# A helical minibinder against a DNA-binding protein

The surface this minibinder covers on its target, a DNA-binding protein, runs from helices bearing exposed tyrosines across basic strands to a loop rich in proline and serine. All structures and binding outcomes here are computed predictions, and none has been measured.

Target sequence: MHRMTKGLPATGDQRRSQLLRGVLDLCLLSLIEERPRYGYEFTEALTRSGLELVSDGSIYPLLARMERTGLISSYRAPSASGGPPRKYYRLTEAGHTELTGGRAVWHAFTGHVDHLLTDTGPRPAEDGTP

Starting binder, 67 residues: PPPPPYSPEELREDVEAIESQMRYLEELIDRLKRVPDSGSEEARAIKKEIRETIAEIKNDLYAYLAQ

Structure prediction before any mutation:
């Protein structure tokens, strides 16, 4: 009958997941730019940054898509532990360009959101100035 | 040039990596079972390696299955 929720609420979780999906690409590109990383290191870095994913399965399809579209490339390198080689990523030239543009958009976006959330309240000018 | 999605060579490499990681995961699990103290530094190191190996398997699997 109603379609507001499908059981006990995951509404905040769904909103965060939608928001994070667009930002997650940018976060992964930024982490790769800092240094080459492999799968587990992405999960570790996101958690340390407070961006722990509810479903971490989404990073692997994103890495695959970014590689298919030419933003990153992968290579295998020896593991220090003596196990099988790890799959590392590095940015391509297109990846660097995408990250640069994405940072600019993000800075502008967050500035506008911050203005709306913090600076659009009543102005002090109404409290005593002409 | 961008790598083609699911080339025969890329598919073969992904399958071989998954198989190798699965064998390594079995070895790690067997080693962990032989550690008497599950809170020890040795046990923690093995558990970390297990998590990393699982993450690699997932990554290769998603690359293989990605659409």
């Amino acid at each position: 009958m109603h379609r507001m929720t499908k059981g006990l609420p995951a509404t905040g979780d769904q909103r965060r997941s939608q928001l994070l999906r667009g930002v997650l690409d940018l976060c992964l590109l930024s982490l790769i730019e800092e240094r080459p990383r492999y799968g587990y290191e992405f999960t570790e870095a996101l958690t340390r940054s407070g961006l722990e994913l509810v479903s971490d399965g989404s990073i692997y399809p994103l890495l695959a898509r970014m590689e298919r579209t030419g933003l990153i490339s992968s290579y295998r390198a020896p593991s220090a532990s003596g196990g099988p080689p790890r799959k590392y990523y590095r940015l391509t030239e297109a990846g660097h360009t995408e990250l640069t543009g994405g940072r600019a958009v993000w800075h502008a976006f967050t500035g506008h959101v911050d203005h709306l959330l913090t600076d659009t309240g009543p102005r002090p000018a109404e409290d005593g100035t002409p | 040039p961008p790598p083609p999605p699911y080339s025969p060579e890329e598919l073969r490499e992904d399958v071989e990596a998954i198989e190798s990681q699965m064998r390594y995961l079995e070895e790690l699990i067997d080693r962990l079972k032989r550690v008497p103290d599950s809170g020890s530094e040795e046990a923690r190191a093995i558990k970390k390696e297990i998590r990393e190996t699982i993450a690699e398997i997932k990554n290769d699997l998603y690359a293989y299955l990605a659409q």

The binder's second helix makes most of the contacts. Its R51, E52 and A55 lie against target Y40, and its K58, N59 and Y62 against target Y60, while its E49, E52 and E56 gather around target R86. From the first helix, Q21 and Y24 rest on target P84. Binder D14 and D60, one from each helix, form salt bridges with target R76.

Each variant is made from, and compared with, the baseline, meaning the best design so far.

## The second helix and the chain ends

P5W+E56W is predicted to impair binding. Binder P5, in the N-terminal tail, has no stable contact, but E56 lies against target R86 and hydrogen-bonds to the backbone of target G39 and K87. The variant cannot be placed with confidence, so its contacts are unknown. A bulky indole probably cannot stand in for that carboxylate.

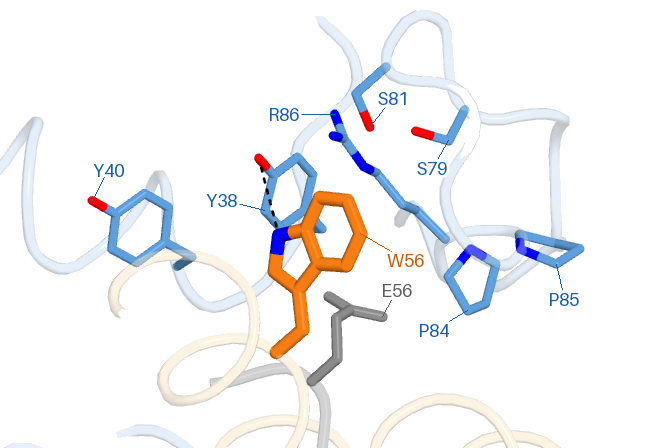
E56W near target Y38, Y40 and R86, with the old side chain in gray, the new one in orange and target residues in blue. Throughout, dashed lines are the polar contacts of just the one model drawn; the text counts only contacts that most of the models share.

K48R+Q67S leaves predicted affinity about the same. Binder K48 only grazes target Y40 and E44, whereas arginine makes a salt bridge with that glutamate. At the C-terminus, the new serine just reaches target R68. An exposed ion pair may gain little over contact with water, and the starting design remains the baseline.

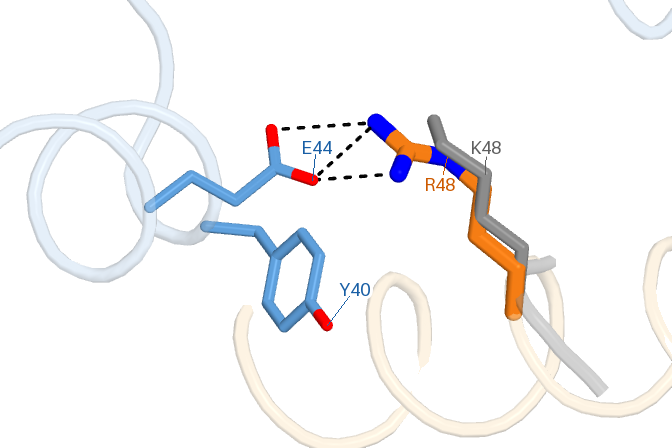
K48R beside target Y40 and E44.

P3F+P4V is predicted to improve binding and becomes the baseline. Neither tail proline has a lasting contact, but F3 now lies against target R68 and V4 brushes it. Aromatic rings pair well with the flat, charged end of arginine, so the phenylalanine is the likelier contributor, though it is not tested alone.

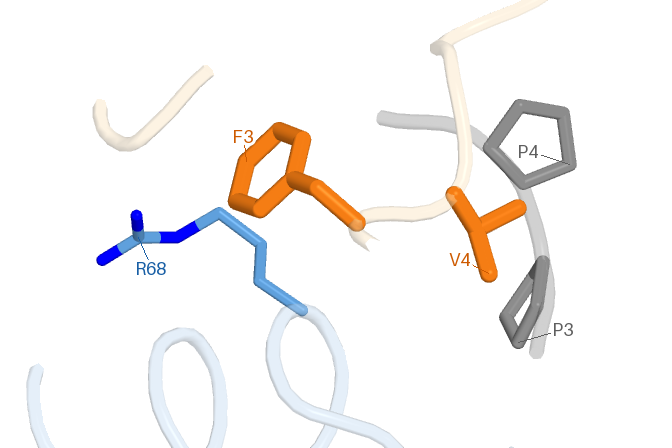
P3F+P4V at target R68, with the old binder superposed on the new pose.

## Facing target R86 and the tyrosines

E56K+K58H gives a far poorer predicted binder. In the baseline, E56 touches target R86 and hydrogen-bonds to the target K87 backbone, while K58 leans on target Y60. No reliable pose emerges for the variant. A lysine facing two basic residues suggests repulsion, although the histidine may share the blame.

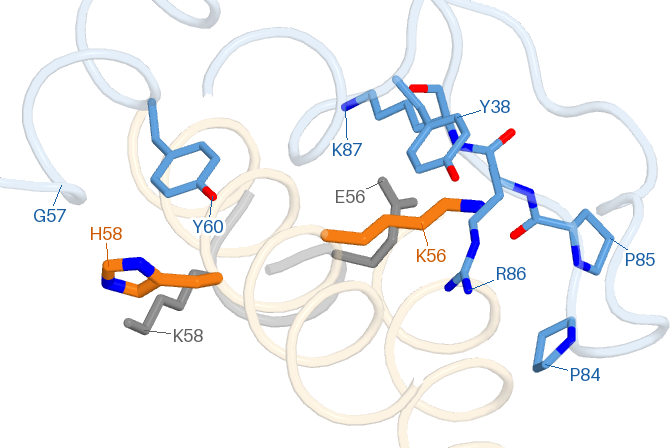
E56K+K58H superposed on the baseline pose, near target Y60, R86 and K87.

With V4Q+Y24D+E52W, predicted affinity is far lower. Baseline V4 skims target R68, Y24 covers target G83 and P84, and E52 sits against target Y38 and Y40 while pairing with target R86. The variant's placement is uncertain. Stripping a ring from the loop contact and crowding the tyrosines are both plausible causes.

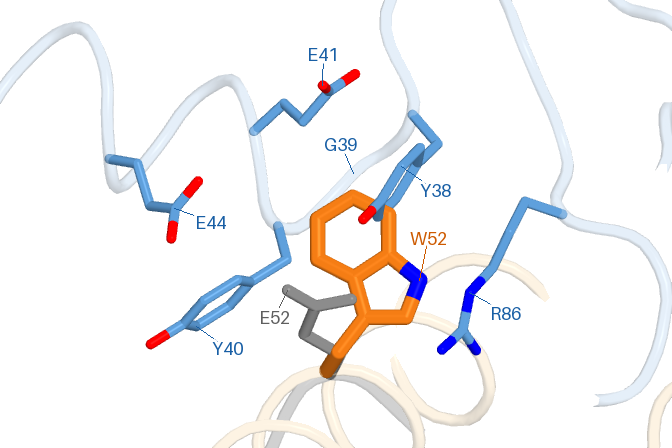
E52W superposed on the baseline pose, among target Y38, Y40, E44 and R86.

E56Y+Q67D is predicted to be very harmful. Binder Q67 has only a glancing contact with target R68, so suspicion falls on the loss of E56 from beside target R86 and K87. Again there is no dependable model of the complex. Tyrosine can hydrogen-bond, but it is bulky and lacks the negative charge.

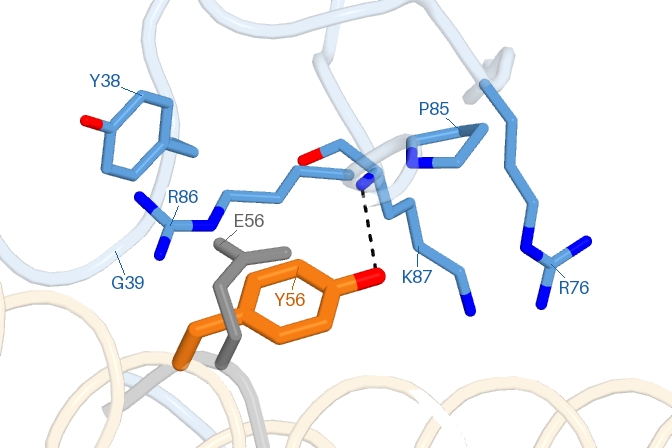
E56Y near target Y38, G39, R86 and K87.

Y6P+E56D+N59V makes a better predicted binder, and all three substitutions are carried forward. The shorter D56 trades the hydrogen bond to the target K87 backbone for a salt bridge with target R86. V59 gives up asparagine's hydrogen bond to target Y89 but nestles against target Y60, K87 and Y89, whose rings and methylenes suit a nonpolar partner. In the tail, P6 meets target R68 where tyrosine had no steady contact, and the V4 backbone gains a hydrogen bond to that arginine. Any of these could outweigh the new proximity of binder E10 to target E67.

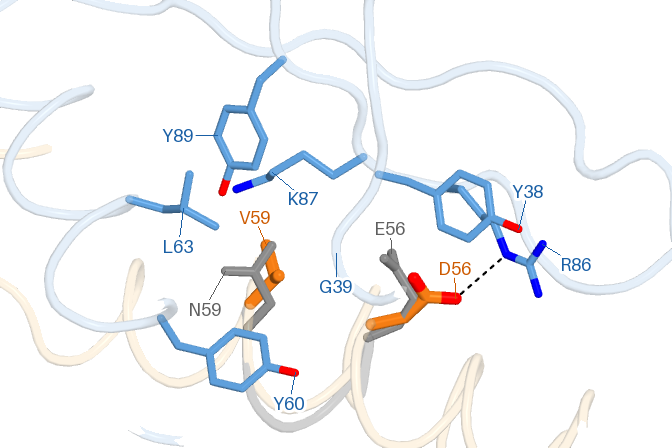
E56D+N59V with target Y60, R86, K87 and Y89.

F3W+Y62L is predicted to impair binding severely. Both positions keep their partners: W3 lies on target R68, and L62 on target Y60 and P61. However, the V4 backbone hydrogen bonds and the P6 contact with target R68 disappear. The larger ring may unseat the tail, or leucine may cover its site less well than tyrosine.

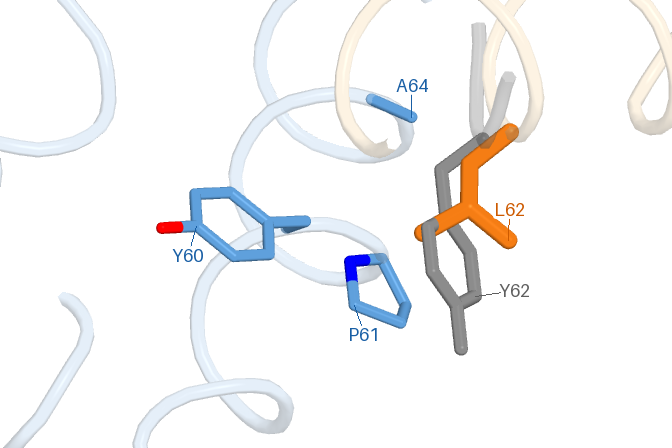
Y62L beside target Y60, P61 and A64.

Predicted affinity is much lower for Q21I+E49T+E52S. In the baseline, Q21 rests on target P84, E49 and E52 hydrogen-bond to target S81 and Y38 respectively, and both acids pair with target R86. The variant has no trustworthy pose, but threonine and serine are neutral and probably too short to maintain this network.

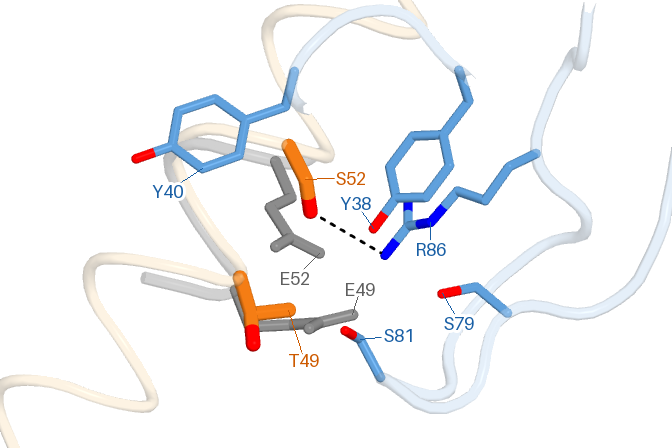
E49T+E52S near target Y38, Y40, S81 and R86.

## Along the second helix

P5E+V59I+A63D is predicted to be harmful. Of valine's partners, target Y60, K87 and Y89, isoleucine keeps only the first, suggesting little room for an extra carbon. Binder D63 turns alanine's faint contact with target K87 into a salt bridge, but sits near the like charge of target E67. E5 loses proline's light touch on target R68, and V4 and P6 let go of it too. A new contact between binder Y62 and target A64 apparently does not compensate.

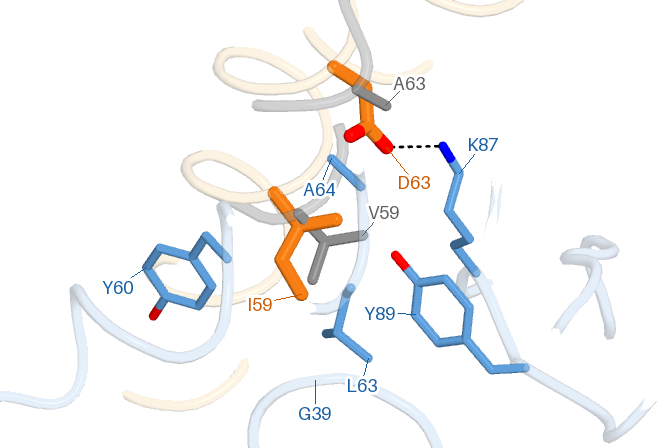
V59I+A63D among target Y60, A64, K87 and Y89.

E10M+A55M+D60Y yields a poorer predicted binder. M55 keeps alanine's contacts with target Y40 and Y60 and also reaches the target's D56. The binder's new tyrosine still touches target R76 and K87, hydrogen-bonding to the arginine, but aspartate's salt bridges are gone. M10 loses the salt bridge to target R68, along with the unfavorable approach to target E67, and V4 and P6 release that arginine. The lost ion pairs and tail contacts may matter more than the added packing.

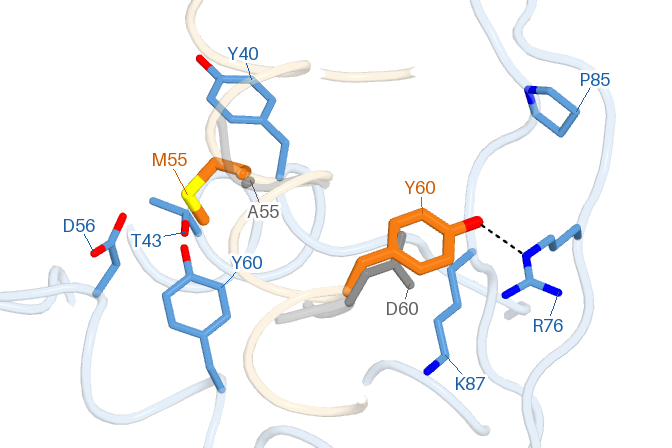
A55M+D60Y with the target's Y40, D56, Y60, R76 and K87.

T53L+D56Q is predicted to impair binding sharply. Binder T53 has no persistent target contact, whereas D56 pairs with target R86. The variant cannot be positioned reliably. Glutamine is about the size of the glutamate accepted here earlier, which points to the missing charge, though an effect of leucine cannot be excluded.

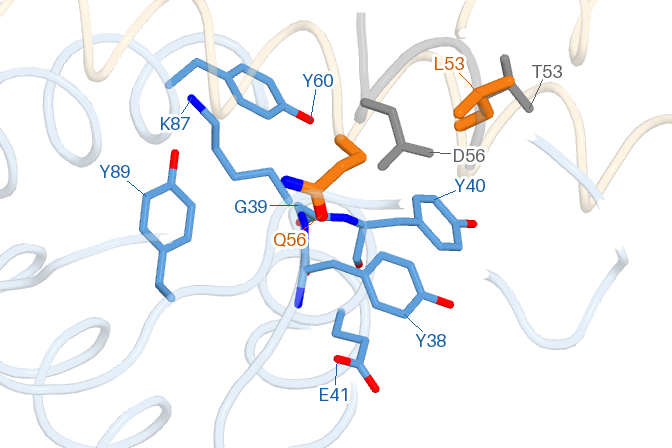
T53L+D56Q superposed on the baseline pose, near target Y38, G39, Y40 and K87.

For Y24L+K48Y, predicted affinity is far lower. On the first helix, leucine keeps tyrosine's contact with target P84 but loses target G83. On the second, Y48 lies against target Y40 and E44, replacing lysine's salt bridge to the glutamate with a hydrogen bond. The distant V4 and P6 also come off target R68, which the local contacts do not explain.

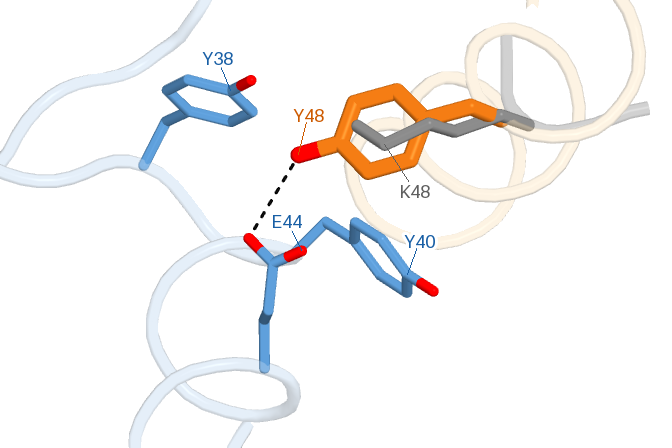
K48Y beside target Y38, Y40 and E44.

E52K+K58M is predicted to be helpful, and the pair enters the baseline. K52 still lies against target Y38, Y40 and R86, but loses glutamate's hydrogen bond and salt bridge and brings a like charge near the arginine. In exchange, the repulsion from target E44 is gone. M58 offers target Y60 a nonpolar chain in place of lysine. Nearby, binder K48 and A55 gain contacts with target Y40 and G39 respectively, while binder R51 loses a hydrogen bond to that tyrosine. Better packing may tip this mixed balance, but neither substitution can be credited alone.

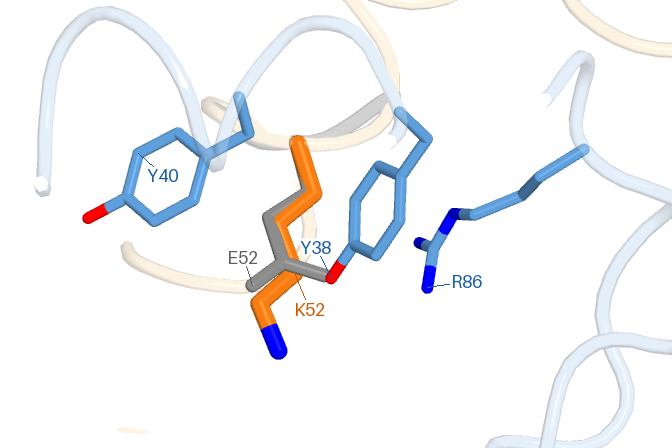
E52K against target Y38, Y40 and R86.

## The N-terminal tail and the target's strands and loop

F3N+D60Q produces a much poorer predicted binder. Asparagine only skims target R68 and T69, where phenylalanine lay against the arginine, and binder P1 and V4 lose their holds on this patch. Q60 still hydrogen-bonds to target R76 and touches target K87, but without aspartate's salt bridges. New contacts from binder A17, Q21 and D56 seem too little to offset weakening both sites.

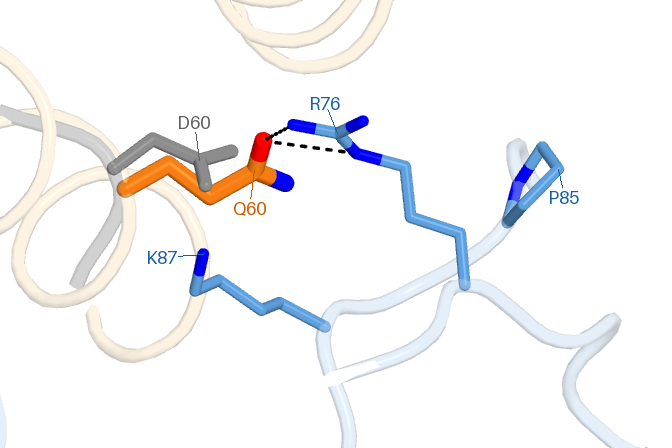
D60Q near target R76, P85 and K87.

V4S+E49L lowers predicted affinity. Leucine merely brushes target S81, giving up glutamate's hydrogen bond to it and the salt bridge with target R86. S4 loses valine's backbone hydrogen bonds to target R68, and binder P1, P6 and E10 also lose contacts in that region. Serine has the same backbone groups, so valine's branched side chain may help by favoring an extended chain.

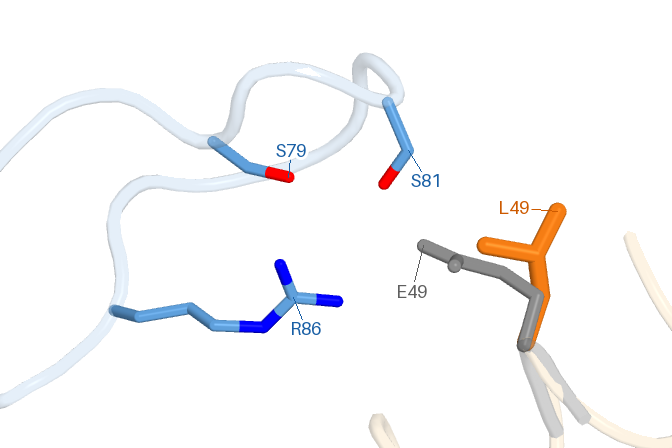
E49L beside target S79, S81 and R86.

With P1L+A17S, predicted affinity is higher, and this variant becomes the baseline. Leucine keeps proline's contact with target T69 and extends to the hydrophobic target L71. On the first helix, serine's hydroxyl hydrogen-bonds to target R76, which alanine scarcely reached. Binder Q21 gains a hydrogen bond to the target P85 backbone and binder A66 meets target R68, though binder E10 again approaches target E67. Both substitutions plausibly help by extending an existing contact.

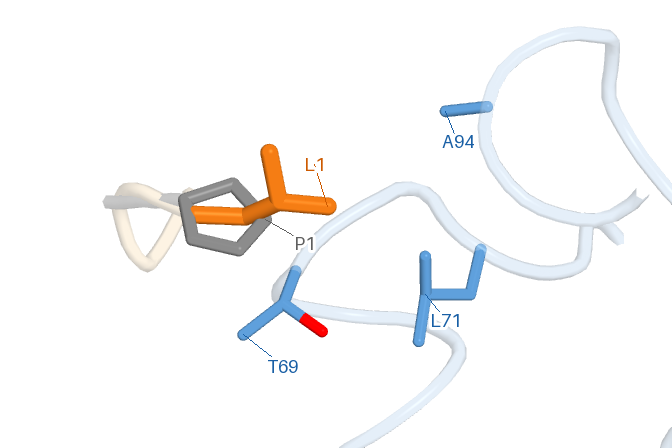
P1L with target T69, L71 and A94.

## Across both binder helices

K48Q+K52N+Y62T is predicted to impair binding. Q48 stays on target Y40 but loses the salt bridge to target E44. N52 retains lysine's partners without the like charge beside target R86, and T62 still touches target Y60 and P61. Binder V59 and A66, however, lose target K87 and R68 respectively. Smaller side chains may cover the same partners less fully.

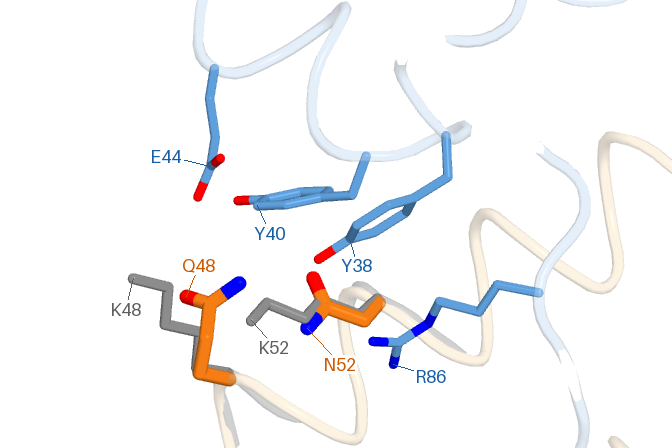
K48Q+K52N among target Y38, Y40, E44 and R86.

D14I+Q21E+D56E is predicted to be harmless but no improvement, so the baseline stands. I14 loses aspartate's salt bridges to target R76 and K87, while E21 picks up one with that arginine, staying on target P84 but dropping the hydrogen bond to target P85. E56 exchanges the salt bridge with target R86 for a hydrogen bond to the target K87 backbone, and binder E10 no longer crowds target E67. Gains and losses appear to cancel.

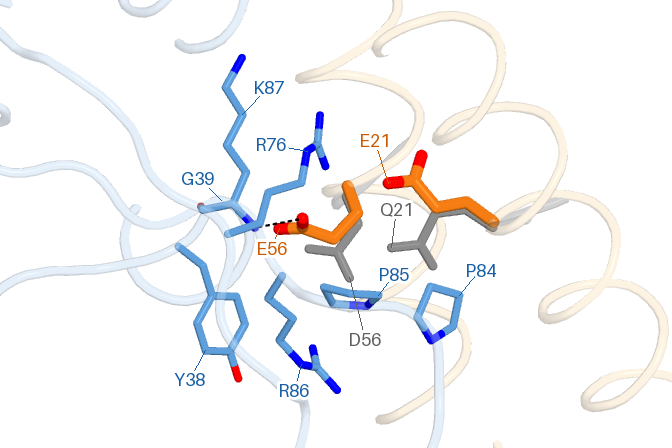
Q21E+D56E near target R76, P84, R86 and K87.

## What this target wants from a binder

The best design carries P1L+P3F+P4V+Y6P+A17S+E52K+E56D+K58M+N59V. It is a far better predicted binder than the start, with a confidently modelled interface.

Final sequence: LPFVPPSPEELREDVESIESQMRYLEELIDRLKRVPDSGSEEARAIKKEIRKTIADIMVDLYAYLAQ

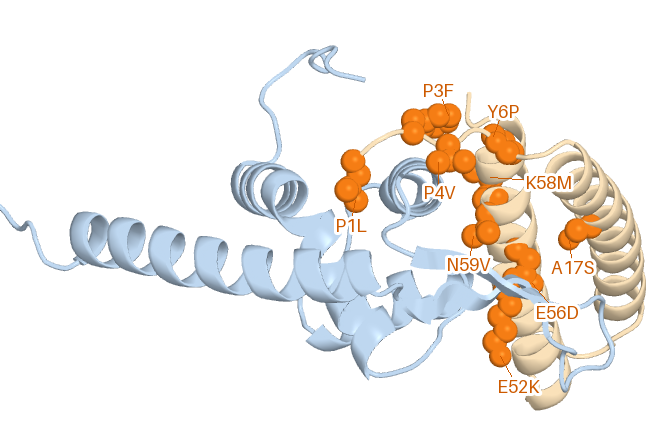
The final complex, with the target in pale blue, the binder in pale orange and side chains that differ from the start as orange spheres.

Since substitutions always come in groups, preferences at single positions are inferences. The predictions most consistently favor aspartate or glutamate at binder position 56, beside target R86 and K87: every variant with tryptophan, tyrosine, lysine or glutamine there lacks a reliable pose. They also favor keeping binder E49 and D60 for the basic strands, and lysine or arginine at 48 for target E44. On the first helix, they favor Y24 over the target loop and a small hydroxyl at 17, while the acid facing target R76 can apparently come from 14 or 21.

Against the target's tyrosines, the favored binder residues are a compact valine at 59, methionine at 58, tyrosine at 62 and alanine at 55. Position 52 seems to need a long, flexible side chain more than a particular charge, as variants with serine, asparagine or tryptophan all fare worse.

Finally, the predictions favor a nonpolar tail, with binder L1 on target T69 and L71, and F3, the V4 backbone and P6 around target R68, supported by binder E10. They disfavor trading salt bridges for bulky rings, shrinking the interface tyrosines and loosening this tail, whose contacts vanish in many of the poorer variants.